Designing a minibinder against an FeS cluster biogenesis protein

Our target is an FeS cluster biogenesis domain-containing protein, or possibly one domain of it. The site takes in the strand from Ala44 to Asp53, the stretch from Ser93 to Cys107, and a nearby helix. Every structure and binding outcome we will discuss comes from computation, and none has been measured.

Here is the target: MTAPEKVTGVELTEAAQQKASALLAQEGRDDLSLRIAVQPGGCAGLRYQLFFDDRSLDGDLVDEYEGVNLVVDRMSSPYLMGAKIDFADTIESQGFTIDNPNATGSCACGDSFS

And here is the starting binder, 71 residues long: PHRLRPMVAVQGPEEEARRDFEEMVRETLEEFERLLEENPDYYLEVFARRDEKYGVFFSAMFIARRKEDLQ

Backbone model:
């Protein structure tokens, strides 16, 4: 039996959940959610922002994780379907990584010319 | 609203992605600057990386930490 997919279409790995939860705890507020916003950026590119937000907007998709809620707004959702957000913690760098199948070409087909 | 951005990223052709990334980082640093002014016990750590998994991918993570961790 497969678990239902998340409502946002975005998966946070356990590492990403733990890191986001730790960052949220540093804020000292428990009314914040982690919002991911995606916009087209330049030719065929995507711009991602992860930020803590206390707003609830019409059309928001929300997934509840342990220690953090993930929110994806209506405009960002199509760009993020099937995306997986992970956290890399190597000796040389730390950072969230995004494995987004939508970044490999589907948006580029529509906007590859100016 | 409280709009701190623990991470920003841009993916795309390198020239455009770099320009967009630099703009987003600048905007994010300005937001953290206000936080640091209001909370002088904090400092900001920034971790930036470049990745080539799906073309050029720039990302930065922003961590505000209390200075008591400095000793």
């Amino acid at each position: 039996m497969t678990a239902p997919e998340k409502v946002t279409g975005v998966e946070l790995t356990e590492a990403a959940q733990q890191k986001a939860s730790a960052l949220l705890a540093q804020e000292g507020r428990d009314d914040l959610s982690l919002r991911i916003a995606v916009q087209p950026g330049g030719c065929a590119g995507l711009r991602y922002q992860l930020f803590f937000d206390d707003r609830s907007l019409d059309g928001d998709l929300v997934d509840e994780y342990e220690g953090v809620n993930l929110v994806v707004d209506r405009m960002s959702s199509p760009y993020l379907m099937g995306a997986k957000i992970d956290f890399a913690d190597t000796i040389e760098s730390q950072g969230f990584t995004i494995d987004n199948p939508n970044a490999t070409g589907s948006c580029a087909c529509g906007d590859s010319f100016s | 609203p409280h709009r701190l951005r623990p991470m920003v990223a841009v993916q795309g052709p390198e020239e455009e992605a770099r320009r967009d990334f630099e703009e987003m980082v600048r905007e994010t640093l300005e937001e953290f600057e206000r936080l640091l002014e209001e909370n002088p016990d904090y400092y900001l750590e920034v971790f930036a990386r470049r990745d080539e998994k799906y073309g050029v991918f720039f990302s930065a993570m922003f961590i505000a930490r209390r200075k008591e961790d400095l000793q």

The binder's first strand pairs with the target's, with backbone hydrogen bonds from Met7, Ala9 and Gln11 to target Leu50, Tyr48 and Leu46, respectively. Phe57 and Met61, on its third strand, meet hydrophobic target side chains. A script chooses the changes, and we compare each mutant with the best design so far, which we call the template.

1. P6R is predicted to be neutral. In the binder's first strand, Pro6 rests against target Leu50, Phe51 and Phe52, whereas arginine only grazes Gln49 and Leu50. Binder Arg5 picks up target Leu23, perhaps offsetting the loss. We keep the starting design.

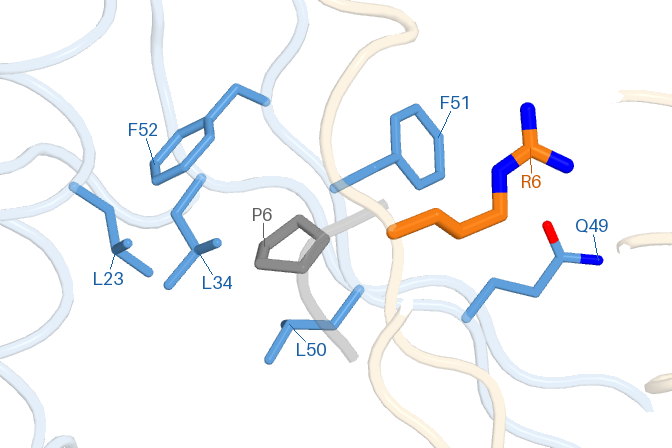
P6R, with the old side chain in gray, the new one in orange, and target residues including Gln49, Leu50, Phe51 and Phe52 in blue. These views use one predicted model apiece and draw its polar contacts as dashes; some don't hold up in repeat predictions, and the text doesn't count them.

2. A9V is predicted to bind more weakly. Valine keeps alanine's backbone hydrogen bond and contact with target Tyr48, and also reaches Ile98. More contact is not always better: a branched side chain may crowd the paired strands. Alanine stays.

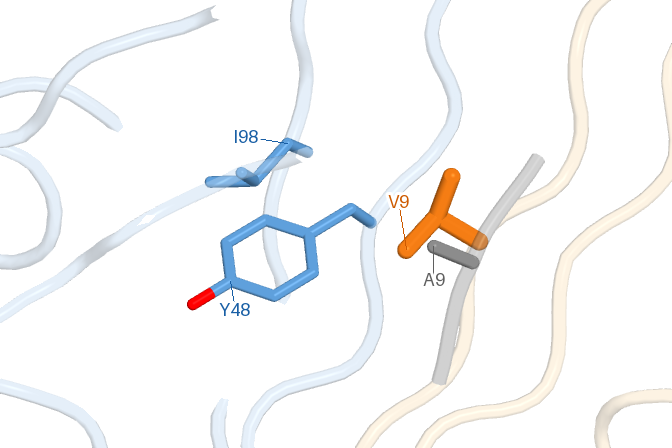
A9V beside target Tyr48 and Ile98.

3. R5F outperforms the template in silico. At the start of the first strand, arginine lies against target Phe51, while phenylalanine meets Phe52. Binder Arg49 also gains contact with target Gln94 and Gly95. An aromatic ring plausibly suits this nonpolar patch better than a charge does. This mutant becomes the template.

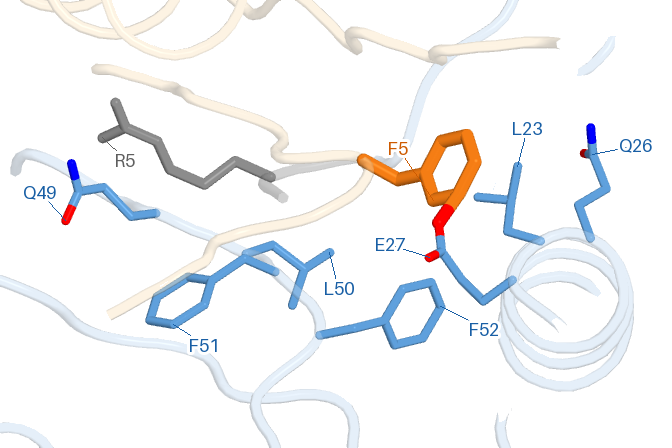
R5F with target Leu23, Leu50, Phe51 and Phe52.

4. For F5M/V10A/F57N, the prediction is neutral. Binder Met5 trades target Phe52 for Leu23 and Phe96, remaining in hydrophobic company. Position 10 makes little contact either way, and Asn57 only brushes target Ile98, where phenylalanine sat. The salt bridge from binder Lys53 to target Asp99 goes too. The set is tolerated, but we do not keep it.

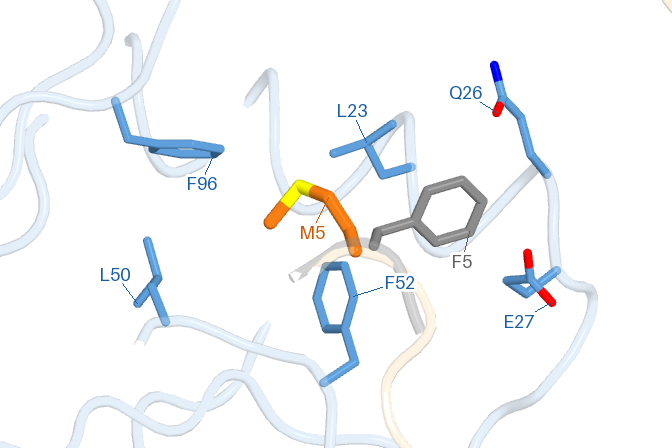
F5M among target Leu23, Phe52 and Phe96.

5. F57L is predicted to be harmless. This third-strand residue shifts its contact from target Ile98 to Tyr48, so an aromatic ring seems unnecessary here. The template stands.

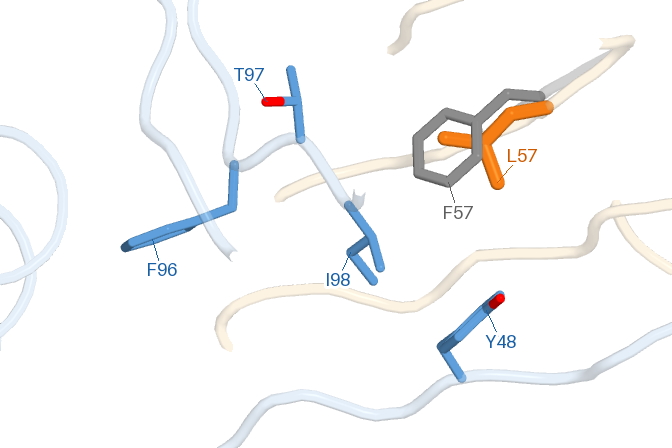
F57L near target Tyr48 and Ile98.

6. With F47L/R49A/Y54R, predicted binding is about the same. In the binder's second strand, Leu47 loosens the contact with target Gln94, and Ala49 gives up a hydrogen bond to Ser93. In the following loop, Arg54 forms a salt bridge with target Asp99 as binder Lys53 loses its own. Gains and losses may cancel, and we carry nothing forward.

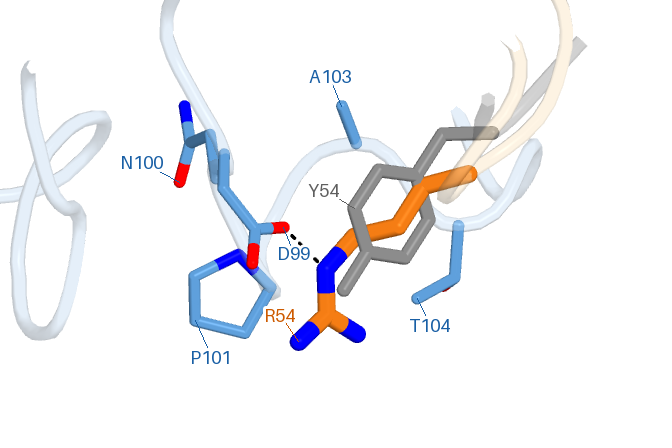
Y54R beside target Asp99, Asn100 and Pro101.

7. F5N/A9Y/V10W/Y54R is predicted to be strongly deleterious. Binder Tyr9 keeps the strand pairing but extends to target Leu50, Phe96 and Ile98, while Trp10 reaches Gly41, Gly45 and Arg47. Asn5 puts a polar group against target Phe52, and Arg54 again pairs with Asp99. Crowding at position 9 would fit the valine result, though we cannot single out a cause. The template is unchanged.

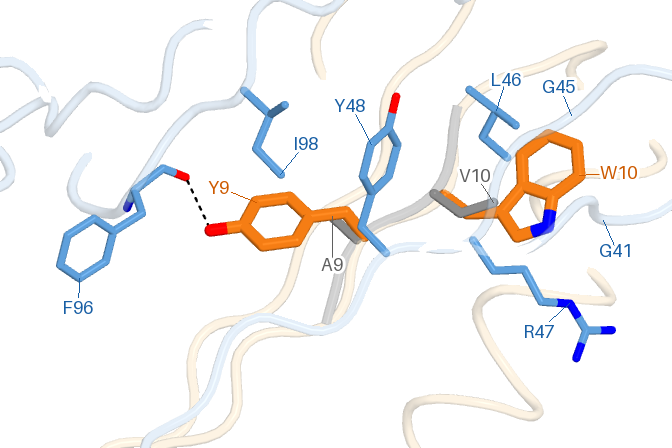
A9Y and V10W with target Gly45, Arg47, Tyr48, Phe96 and Ile98.

8. Q11I/F47S/D51S/K53N underperforms by a wide margin in silico. Binder Ile11 retains the backbone bond to target Leu46 but cannot make glutamine's hydrogen bond to Tyr48. Ser47 replaces ring contact with a hydrogen bond to the backbone of target Gln94. Ser51 and Asn53 make no lasting contact, so the Asp99 salt bridge is gone. That bridge has disappeared in neutral mutants too, so it is unlikely to be the whole explanation. We set this mutant aside.

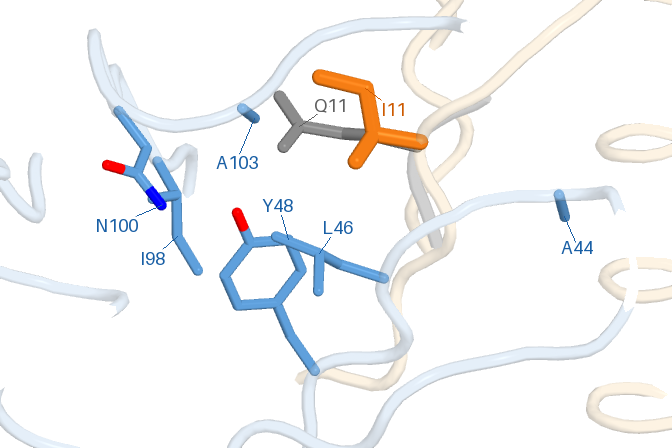
Q11I near target Leu46, Tyr48 and Ala103.

9. P6R, now on the Phe5 template, is predicted to bind more tightly. Here proline only skims target Leu50 and Phe51, while arginine hydrogen-bonds to Gln49 and lies along Phe51. The backbone of binder Leu4 also gains a bond to target Glu27. The same change was neutral earlier, presumably because proline then had more to lose and arginine found less. We adopt it.

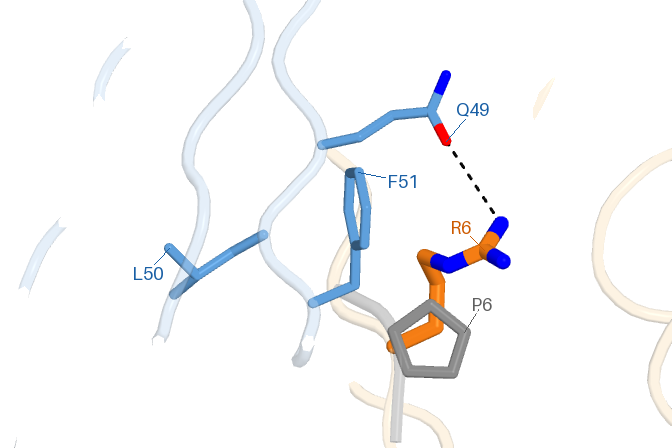
P6R with target Gln49, Leu50 and Phe51.

10. P1K/R6Q/D51E comes out neutral in silico. Binder Gln6 preserves the hydrogen bond to target Gln49 but loses Phe51, and the longer Glu51 reaches target Thr97. Position 1 stays out of steady contact. Hydrogen bonding may matter more than charge at position 6, but we retain the template.

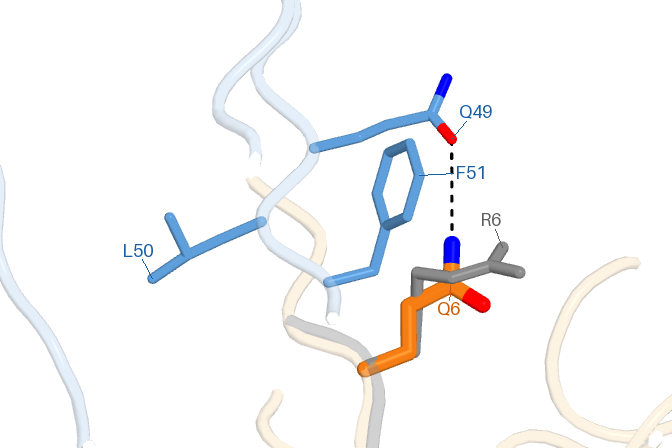
R6Q with target Gln49, Leu50 and Phe51.

11. L4R/D20E/D51E/Y54P is predicted to be beneficial. In the binder's opening loop, Arg4 keeps the bond to target Glu27 and adds one to the backbone of Gln26. On the helix, Glu20 preserves the salt bridge with target Arg47 and trades a bond to Gly42 for contact with Ala44 and Arg47. Glu51 hydrogen-bonds to target Thr97, where aspartate had no steady partner, and Pro54 settles against Thr104. Longer polar side chains may bridge these gaps better, but the credit belongs to the set, which enters the template.

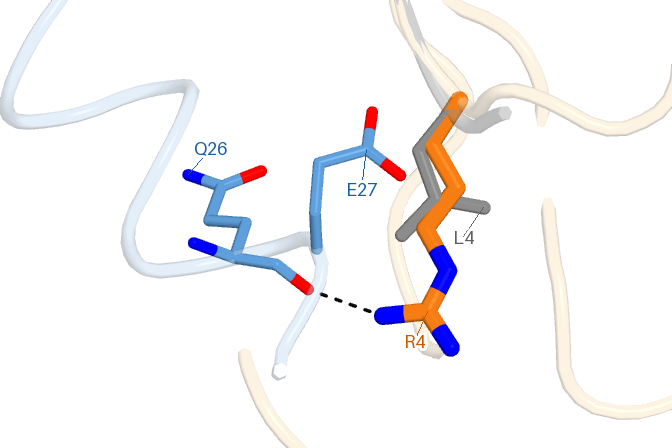
L4R beside target Gln26 and Glu27.

12. F57M makes no real difference to predicted binding. Methionine keeps target Tyr48 but lets go of Thr97 and Ile98, while binder Gln11 regains a hydrogen bond to Tyr48. As with leucine, another nonpolar side chain seems to serve. Phenylalanine remains.

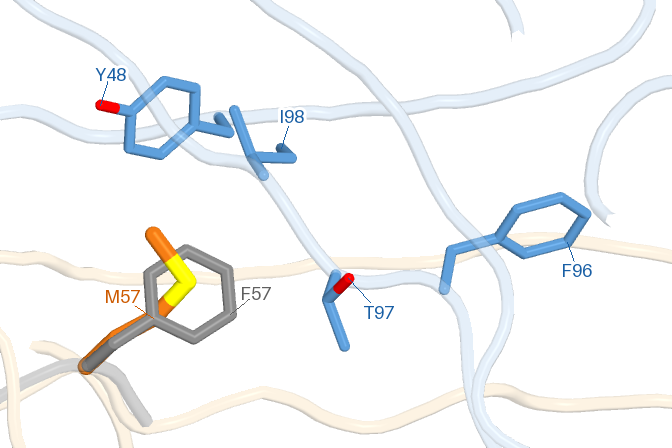
F57M with target Tyr48, Thr97 and Ile98.

13. V46I is predicted to be neutral. Neither side chain at this second-strand position makes steady contact with the target, so the extra carbon probably has little to act on. We leave the template alone.

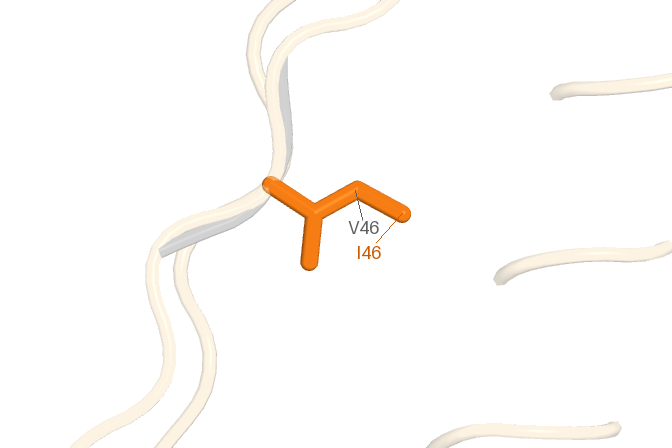
V46I, with no target residue close enough to be drawn.

14. P13T/E51H/G55T/R65Y is predicted to be harmful. Binder Pro13 nestles against the target loop at Gly105, Ser106 and Cys107, and threonine gives up most of that contact. His51 loses the hydrogen bond to target Thr97, and Tyr65 the one to Gln26. Position 55 only brushes the target either way. The losses may add up, and we keep none of these changes.

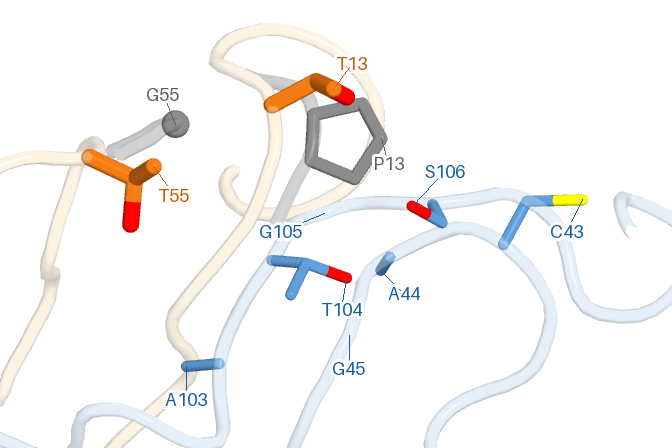
P13T and G55T near target Ala44, Ala103, Thr104, Gly105 and Ser106.

15. E37R/F57M/K67L performs like the template in silico. Binder positions 37, on the helix, and 67, in a loop, have no steady target partner before or after. Met57 repeats its earlier behavior, holding only target Tyr48. The template carries on.

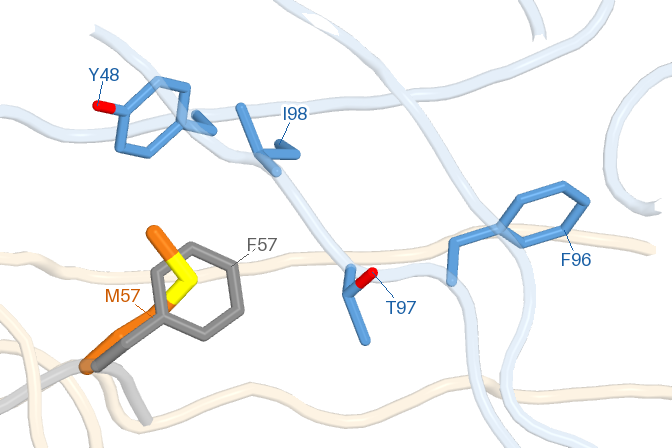
F57M beside target Tyr48, Phe96, Thr97 and Ile98.

16. V8L/V10I/Q11F is predicted to bind more weakly. Along the first strand, Leu8 gains contact with target Gln49, Ile10 adds Arg47, and Phe11 keeps the Leu46 backbone bond and the Ala103 contact. However, binder Pro13 slips away from target Gly105 and Ser106, and Glu51 loses its bond to Thr97. The added bulk may disturb the fit, although the contacts do not settle this. We discard the mutant.

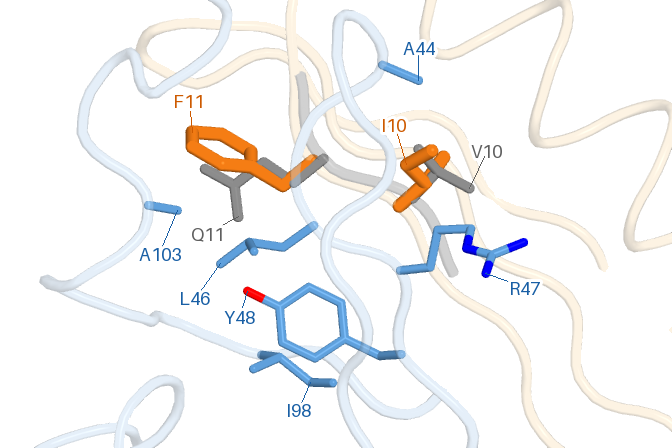
Q11F and V10I with target Ala44, Leu46, Arg47 and Ala103.

17. For R3L/A9H/M24V/F47Y, the predicted effect is severely deleterious. Binder Leu3 loses arginine's contacts with target Leu32 and Phe52, while Val24 and Tyr47 keep their partners, Arg47 and Gln94. His9 extends to target Ile98, as valine and tyrosine did. Crowding there is again a suspect, though only A9V tests the position alone. The template stays.

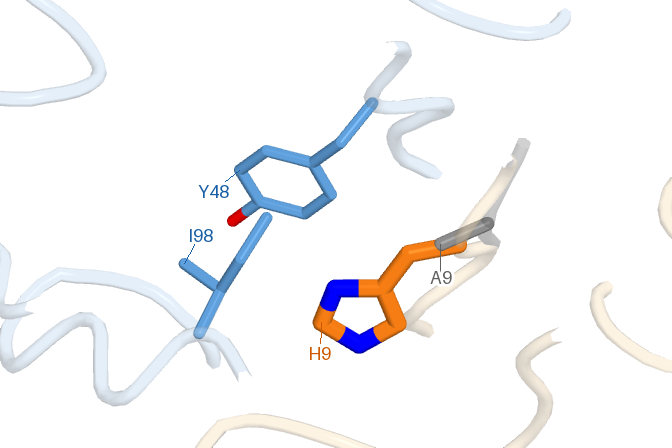
A9H beside target Tyr48 and Ile98.

18. E16D is predicted to be harmless. On the binder's helix, either acid rests against target Cys43 and Ala44, so the shorter reach appears sufficient. We keep glutamate.

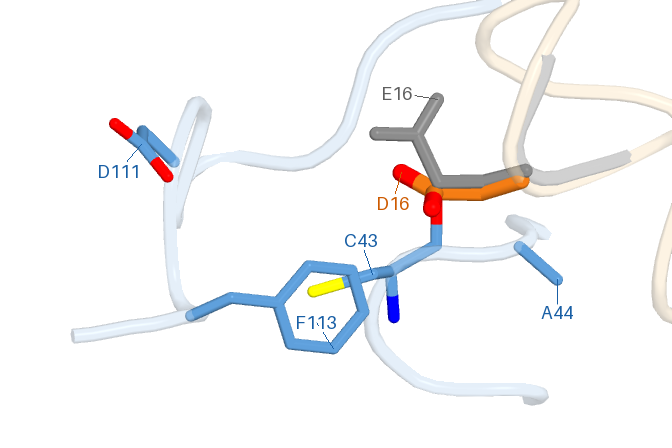
E16D with target Cys43 and Ala44.

19. H2G/L35F/E37R outperforms the template in silico. Binder His2 has no steady contact, whereas Gly2 forms a backbone hydrogen bond with target Phe52. Next door, the backbone of Arg3 bonds to target Glu27, and Arg4 gains a salt bridge with that residue while losing its bond to Gln26. Helix positions 35 and 37 remain away from the target. Glycine's flexibility may let the loop settle, but no mutant isolates it. We take the whole set.

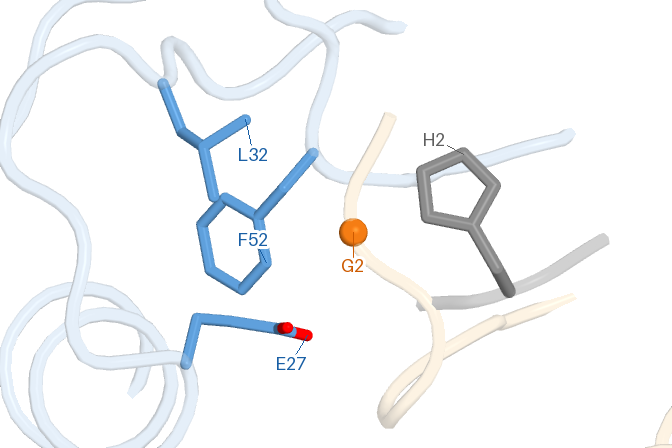
H2G with target Glu27, Leu32 and Phe52, the old binder laid onto the new pose.

That last mutant is our best design, combining H2G/L4R/R5F/P6R/D20E/L35F/E37R/D51E/Y54P. It far outperforms the starting binder in silico, and its interface is predicted with confidence.

Here is its sequence: PGRRFRMVAVQGPEEEARREFEEMVRETLEEFERFLRENPDYYLEVFARREEKPGVFFSAMFIARRKEDLQ

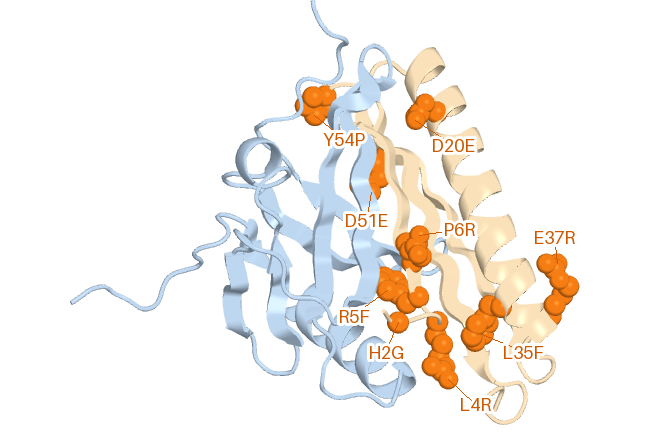
The whole final complex, with the target in pale blue, the binder in pale orange, and side chains that differ from the start as orange spheres.

So what does this target want? The predictions favor a binder strand paired with target Leu46, Tyr48 and Leu50 through positions 11, 9 and 7, with alanine at 9. They favor a large nonpolar side chain at 5, where phenylalanine ends up among target Leu23, Leu50, Phe51, Phe52 and Phe96. Alongside it, they favor a residue at 6 that can hydrogen-bond to target Gln49, although that bond is not evident in the final model. Binder Met7 and Met61, never varied, cover target Phe96, and position 57 accepts phenylalanine, leucine or methionine.

Around that core, the evidence comes from combined changes. The favored design has a flexible Gly2, Arg4 facing target Glu27, Glu20 paired with Arg47, and Glu51 reaching Thr97, with prolines at 13 and 54 against the target's Thr104 to Ser106 loop. The predictions argue most clearly against enlarging position 9, and more tentatively against replacing Gln11 with a hydrophobic residue or shedding several peripheral contacts at once.